The target is a DUF4258 domain-containing protein from Nitrososphaerota incertae sedis.

Target sequence: MPVRKIRIILTNHCKARAVERYVTTQDISKIISNPVQTIYDEERQNYKSFGKAEKPPYPEQPYLVAIHNKINTSVRVITVMWTDKGGLKIIGFNKI

Starting nanobody, numbered sequentially along the chain: EVQLVESGGGLVQAGGSLRLSCVASGISIKDHFMAWYRQPPGNERDWVATIAGDKTVYADSVKGRFTVSRDNAKNTLYLQMNSLEPEDTATYYCWDNLERIWGQGTLVTVSS

All structures and binding outcomes here come from computation, not from experiment.

## Round 1

Problem: How does the nanobody respond to F33P+K55M, in CDR1 and CDR2?

Solution: It is a far poorer predicted binder, so the starting design remains the baseline. Both original side chains rest against the target's helical I90, and the variant cannot be placed reliably. Proline removes an aromatic ring and constrains the backbone, although either substitution could be responsible.

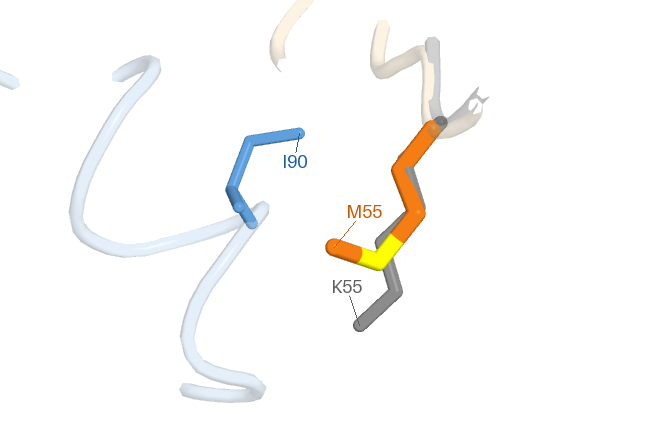
K55M near target I90, with the old side chain in gray, the new one in orange and the target in blue. Dashes in these pictures mark polar contacts in a single prediction; the discussion ignores those that don't recur across predictions.

## Round 2

Problem: What does L98F do in CDR3?

Solution: Predicted affinity is lower, and the substitution is dropped. Binder L98 has no lasting contact with the target, and with phenylalanine the binding mode becomes uncertain. The contacts do not explain why.

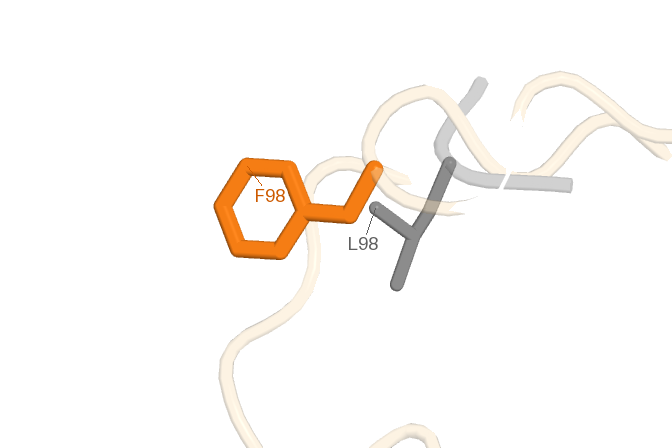
L98F, with no target residue near enough to draw.

## Round 3

Problem: What follows from V57N+N97D, in CDR2 and CDR3?

Solution: The pair is predicted to weaken binding greatly and is discarded. Binder V57 lies against target G86, K89 and I90, while binder N97 hydrogen-bonds to target Q61. No dependable pose remains. Asparagine may be too polar for the helix surface, and aspartate cannot donate a hydrogen bond as the original amide can.

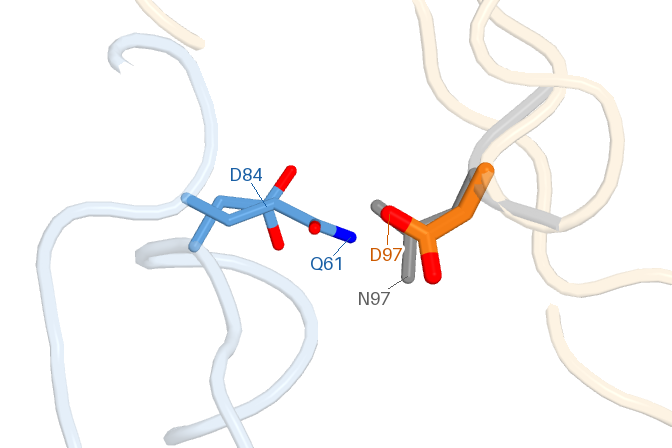
N97D beside target Q61 and D84.

## Round 4

Problem: How does the binder fare with Y58R+R100A?

Solution: The substitutions are predicted to be tolerated, with no real gain, so the baseline stays. Binder position 58 loses only a glancing contact with target K89. A100 still touches the target's Y58 but lacks arginine's hydrogen bond to Q61. As the pose shifts, binder F33 gains target M81, G87 and I91, while binder W47 leaves K85 and K89. These changes may offset one another.

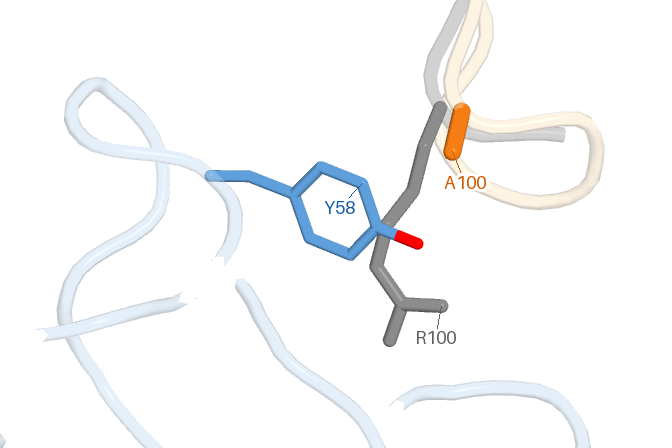
R100A next to target Y58.

## Round 5

Problem: What is the effect of F33S+K55D?

Solution: This combination is predicted to diminish binding and is set aside. The ring and the long lysine chain that cover target I90 give way to short polar groups, and the pose becomes unreliable. Lost nonpolar contact is a plausible cause.

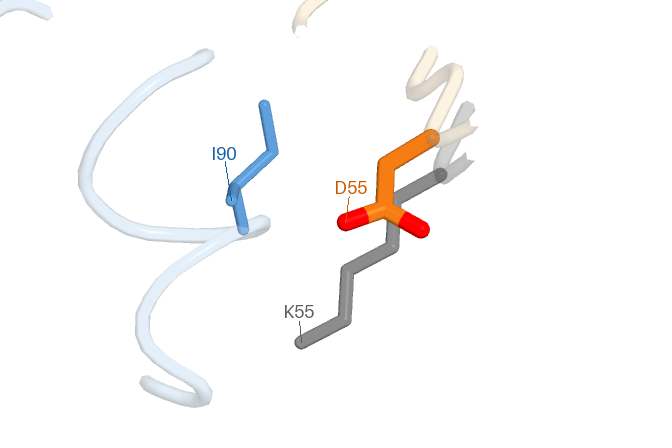
K55D near target I90.

## Round 6

Problem: What happens when CDR3 carries L98E?

Solution: Predicted affinity is higher, and L98E enters the baseline. Neither leucine nor glutamate holds a steady contact here, so the benefit appears indirect. Binder Y37, in the framework, now leans on target E60 and hydrogen-bonds to its backbone and to Q61, while binder N97 gives up its bond to Q61.

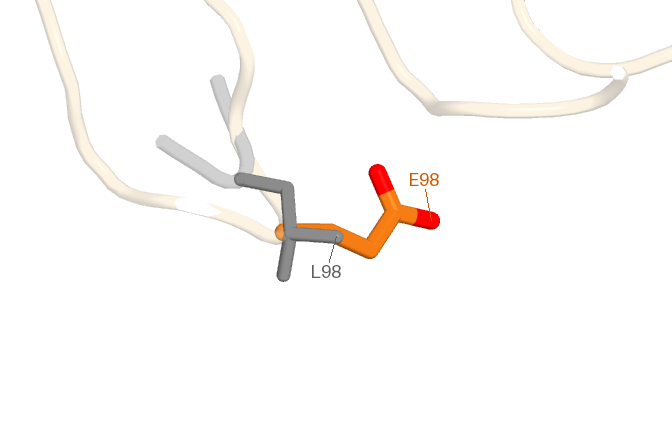
L98E, with no target residue close enough to show.

## Round 7

Problem: How does V57F, in CDR2, change the prediction?

Solution: The variant is a much poorer predicted binder, and valine stays. V57 fits against target G86, K89 and I90, whereas F57 meets N12, K15 and A16 in a different pose. This lone substitution suggests that the original site has too little room for a ring.

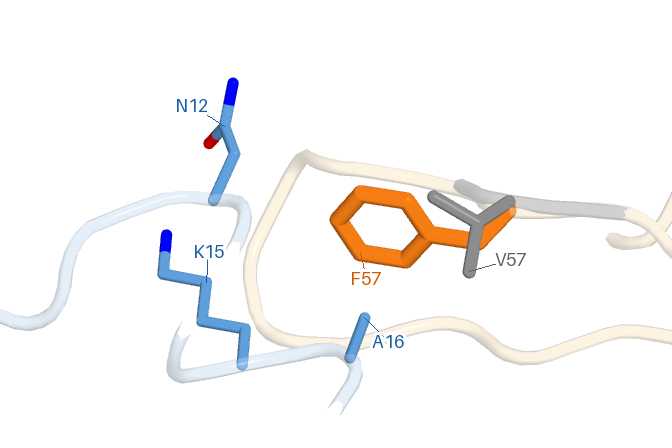
V57F with target N12, K15 and A16.

## Round 8

Problem: What comes of the neighboring CDR2 substitutions I51L+A52Y?

Solution: Together they are predicted to strengthen binding, and both are carried forward. Binder position 51 makes no stable contact before or after. Position 52 touches target I90 in both designs, and tyrosine may cover that greasy side chain more fully than alanine, though its contribution is not isolated.

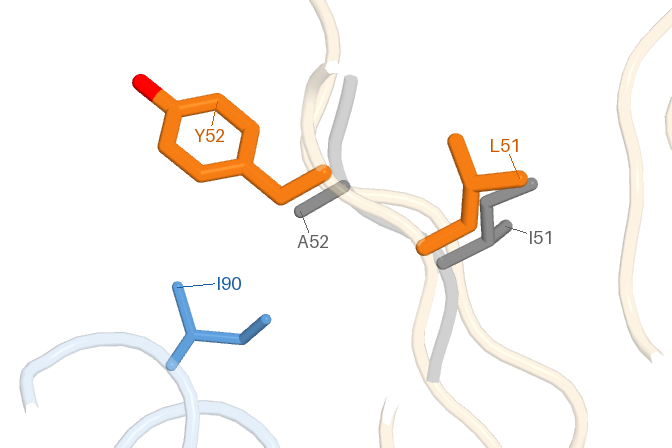
A52Y and I51L near target I90.

## Round 9

Problem: How does the baseline take F33E+R100Y?

Solution: The pair is predicted to be severely damaging and is not kept. In the baseline, binder F33 sits over target G87 and binder R100 against target Y58. The variant has no trustworthy pose. Burying a carboxylate against the helix could be costly, but this round cannot separate the substitutions.

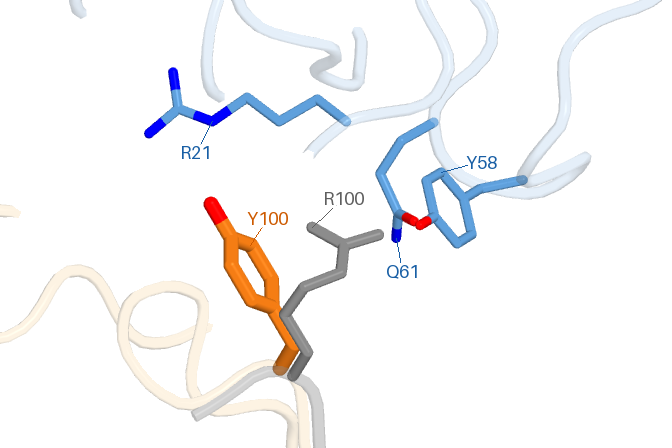
R100Y among target R21, Y58 and Q61.

## Round 10

Problem: What does F33I+M34L do in CDR1?

Solution: Predicted affinity is much lower, leaving the baseline unchanged. Binder I33 fails to maintain the contact that F33 makes with target G87, and position 34 stays out of steady contact either way. Hydrophobicity alone may be insufficient at 33, although M34L could also disturb the fold.

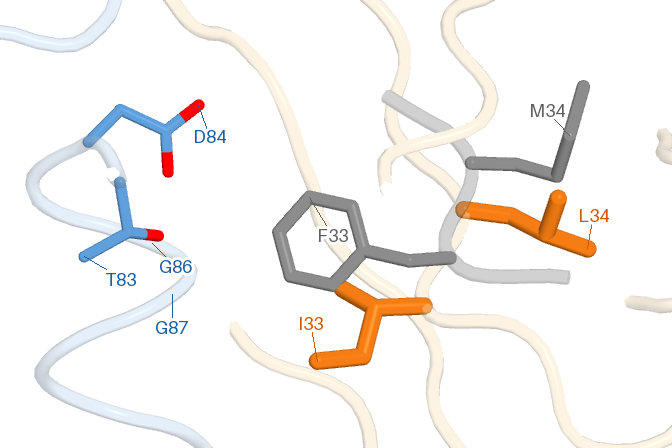
F33I and M34L, with target T83, D84, G86 and G87.

## Round 11

Problem: What results from Y52A+R100N?

Solution: These substitutions are predicted to weaken binding sharply and are dropped. They shorten the binder side chains touching target I90 and Y58, and the complex is no longer modelled with confidence. Each position has accepted alanine in an earlier design, so the combination or its context may matter.

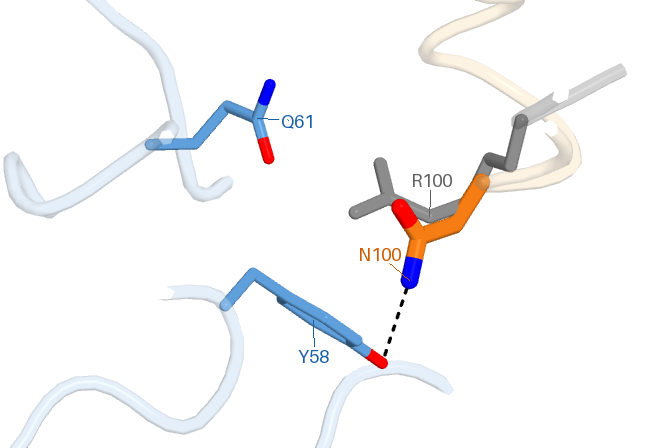
R100N near target Y58 and Q61.

## Round 12

Problem: How does CDR2 fare with G53K+Y58D?

Solution: The variant is a better predicted binder and becomes the baseline. Binder K53 comes near target R44, a normally unfavorable pairing of positive charges, and binder D58 loses tyrosine's faint touch on target K89. These contacts do not account for the gain.

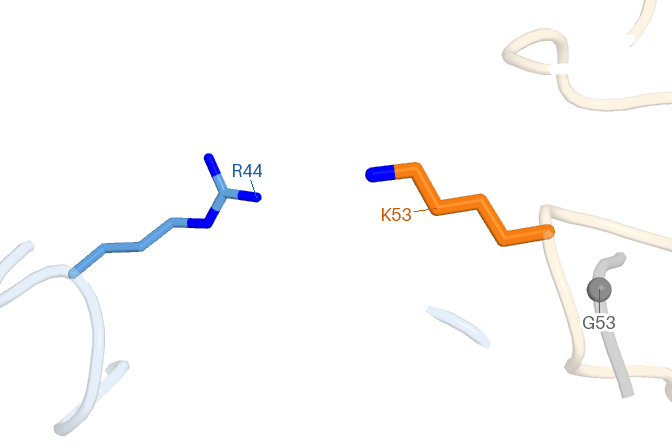
G53K near target R44.

## Round 13

Problem: What is the effect of N97M+E98G in CDR3?

Solution: The pair is predicted to diminish binding greatly, so neither substitution is kept. Binder N97 now hydrogen-bonds to the backbone of target W82. M97 instead lies against Q61 and T83, bonding to Q61 through the backbone, and G98 loses glutamate's light contact with target R21 and M81.

The pose shifts, taking binder F33 off target M81 and I91 and breaking binder Y37's bond to the E60 backbone. New contacts from binder W47 and R100 apparently fail to compensate.

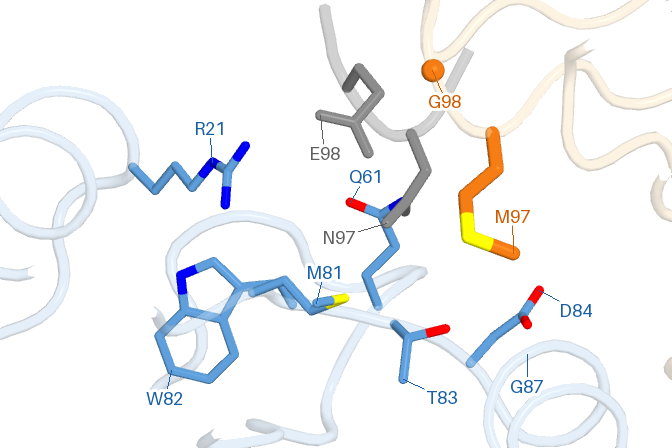
N97M and E98G, with target residues including R21, Q61, W82 and T83.

## Round 14

Problem: What happens with T56V+N97D?

Solution: Predicted affinity is far lower, and the baseline holds. Binder T56 only grazes target I90, while binder N97 bonds to the target's W82 backbone. The variant finds no reliable placement. As in round 3, losing the amide may be the trouble, but again a second substitution clouds the inference.

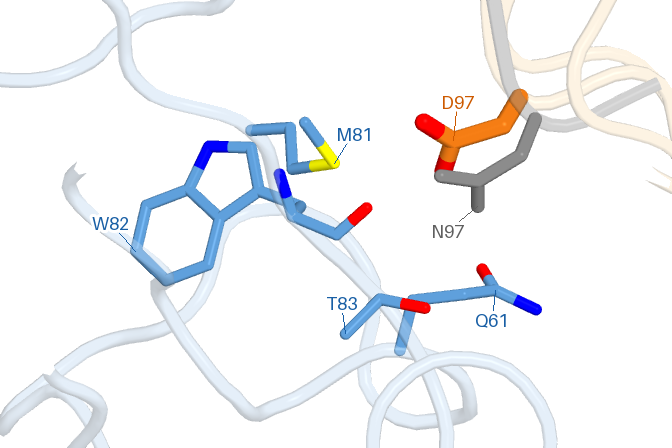
N97D beside target Q61, M81, W82 and T83.

## Round 15

Problem: How does CDR3 respond to W95H+R100Y?

Solution: The pair is predicted to boost binding and joins the baseline. The smaller H95 keeps tryptophan's contact with target Q61 but lets go of target Y58. Binder Y100 retains arginine's contacts with target R21 and Y58, and also rests against W82 and hydrogen-bonds to its backbone. Binder N97 gains contact and a hydrogen bond with target T83.

Tyrosine plausibly suits these aromatic neighbors and removes a positive charge beside R21, though the credit belongs to the pair. This result also points toward F33E as the likelier problem in round 9.

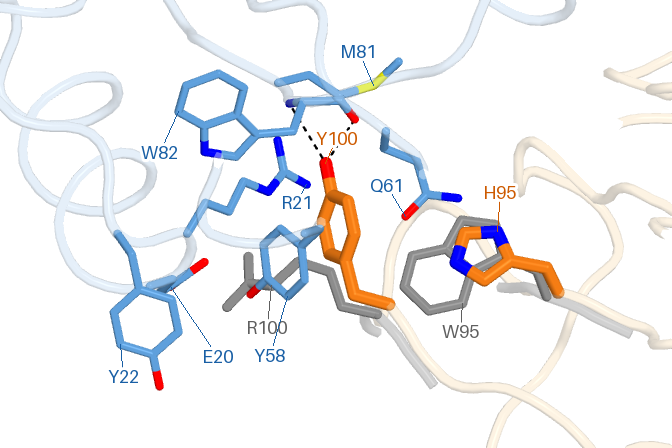
R100Y and W95H, with target residues including R21, Y58, Q61 and W82.

## Round 16

Problem: What follows from F33L+V57Y?

Solution: The combination is predicted to be highly damaging and is discarded. Binder F33 spans target M81, G87, I90 and I91, and binder V57 meets G86, K89 and I90. With the substitutions, the pose is uncertain. Tyrosine probably crowds position 57 as phenylalanine seems to, so leucine's share is unknown.

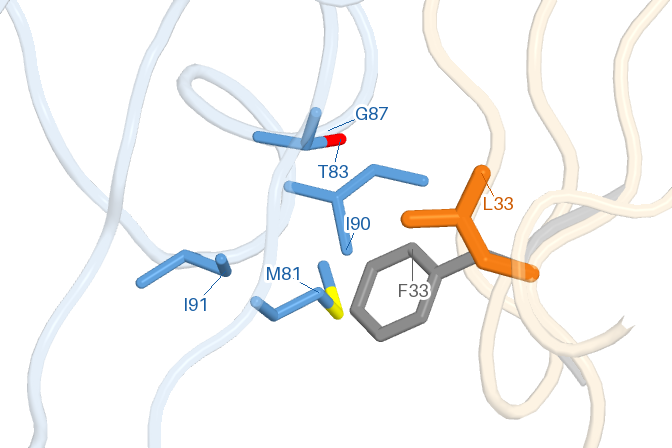
F33L against target M81, T83, G87, I90 and I91.

## Round 17

Problem: What does L51W+Y52S do in CDR2?

Solution: It is predicted to weaken binding considerably, and the baseline stands. Binder position 51 still only brushes target I90, and S52 still touches it, with a much smaller side chain. Binder T50 and H95 gain hydrogen bonds to target D84 and Q61. However, binder Y37 no longer presses against D84, R45 loses its salt bridge to E60, and N97 loses its bond to the W82 backbone. Either substitution may unsettle the fit.

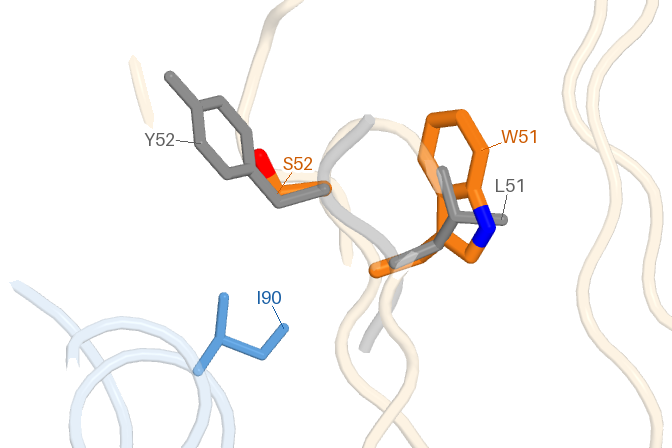
Y52S and L51W near target I90.

## What the predictions favor

The best design comes from round 15 and carries I51L+A52Y+G53K+Y58D+W95H+L98E+R100Y. It is a far better predicted binder than the starting nanobody, with a confidently modelled interface.

Final sequence: EVQLVESGGGLVQAGGSLRLSCVASGISIKDHFMAWYRQPPGNERDWVATLYKDKTVDADSVKGRFTVSRDNAKNTLYLQMNSLEPEDTATYYCHDNEEYIWGQGTLVTVSS

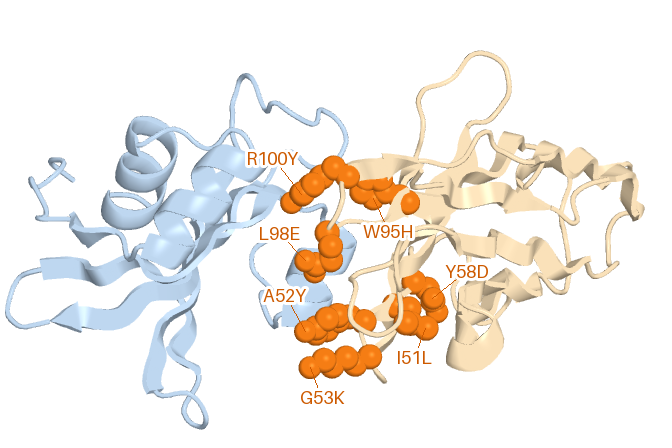
The final complex, with the target in pale blue, the binder in pale orange and the substituted side chains as orange spheres.

The predictions favor close nonpolar cover of the target helix around G86, G87 and I90. The binder supplies this through phenylalanine at 33, compact valine at 57 and tyrosine at 52, supported by W47, T50 and K55.

The target's loops favor polar partners. Binder Y37 hydrogen-bonds to Q61, D84 and the E60 backbone, R45 pairs with E60, and W102 and H95 lie against E60 and Q61 respectively. Along the target's strand, the binder's N97 amide bonds to T83 and the W82 backbone, and the Y100 ring sits among target R21, Y58 and W82. Binder E98 ends up in a salt bridge with target R21.

The clearest things to avoid are a bulky ring at binder position 57 and phenylalanine at 98, each tested alone. Every variant that replaces F33 or N97, or shrinks Y52, also has lower predicted affinity, though always alongside another substitution.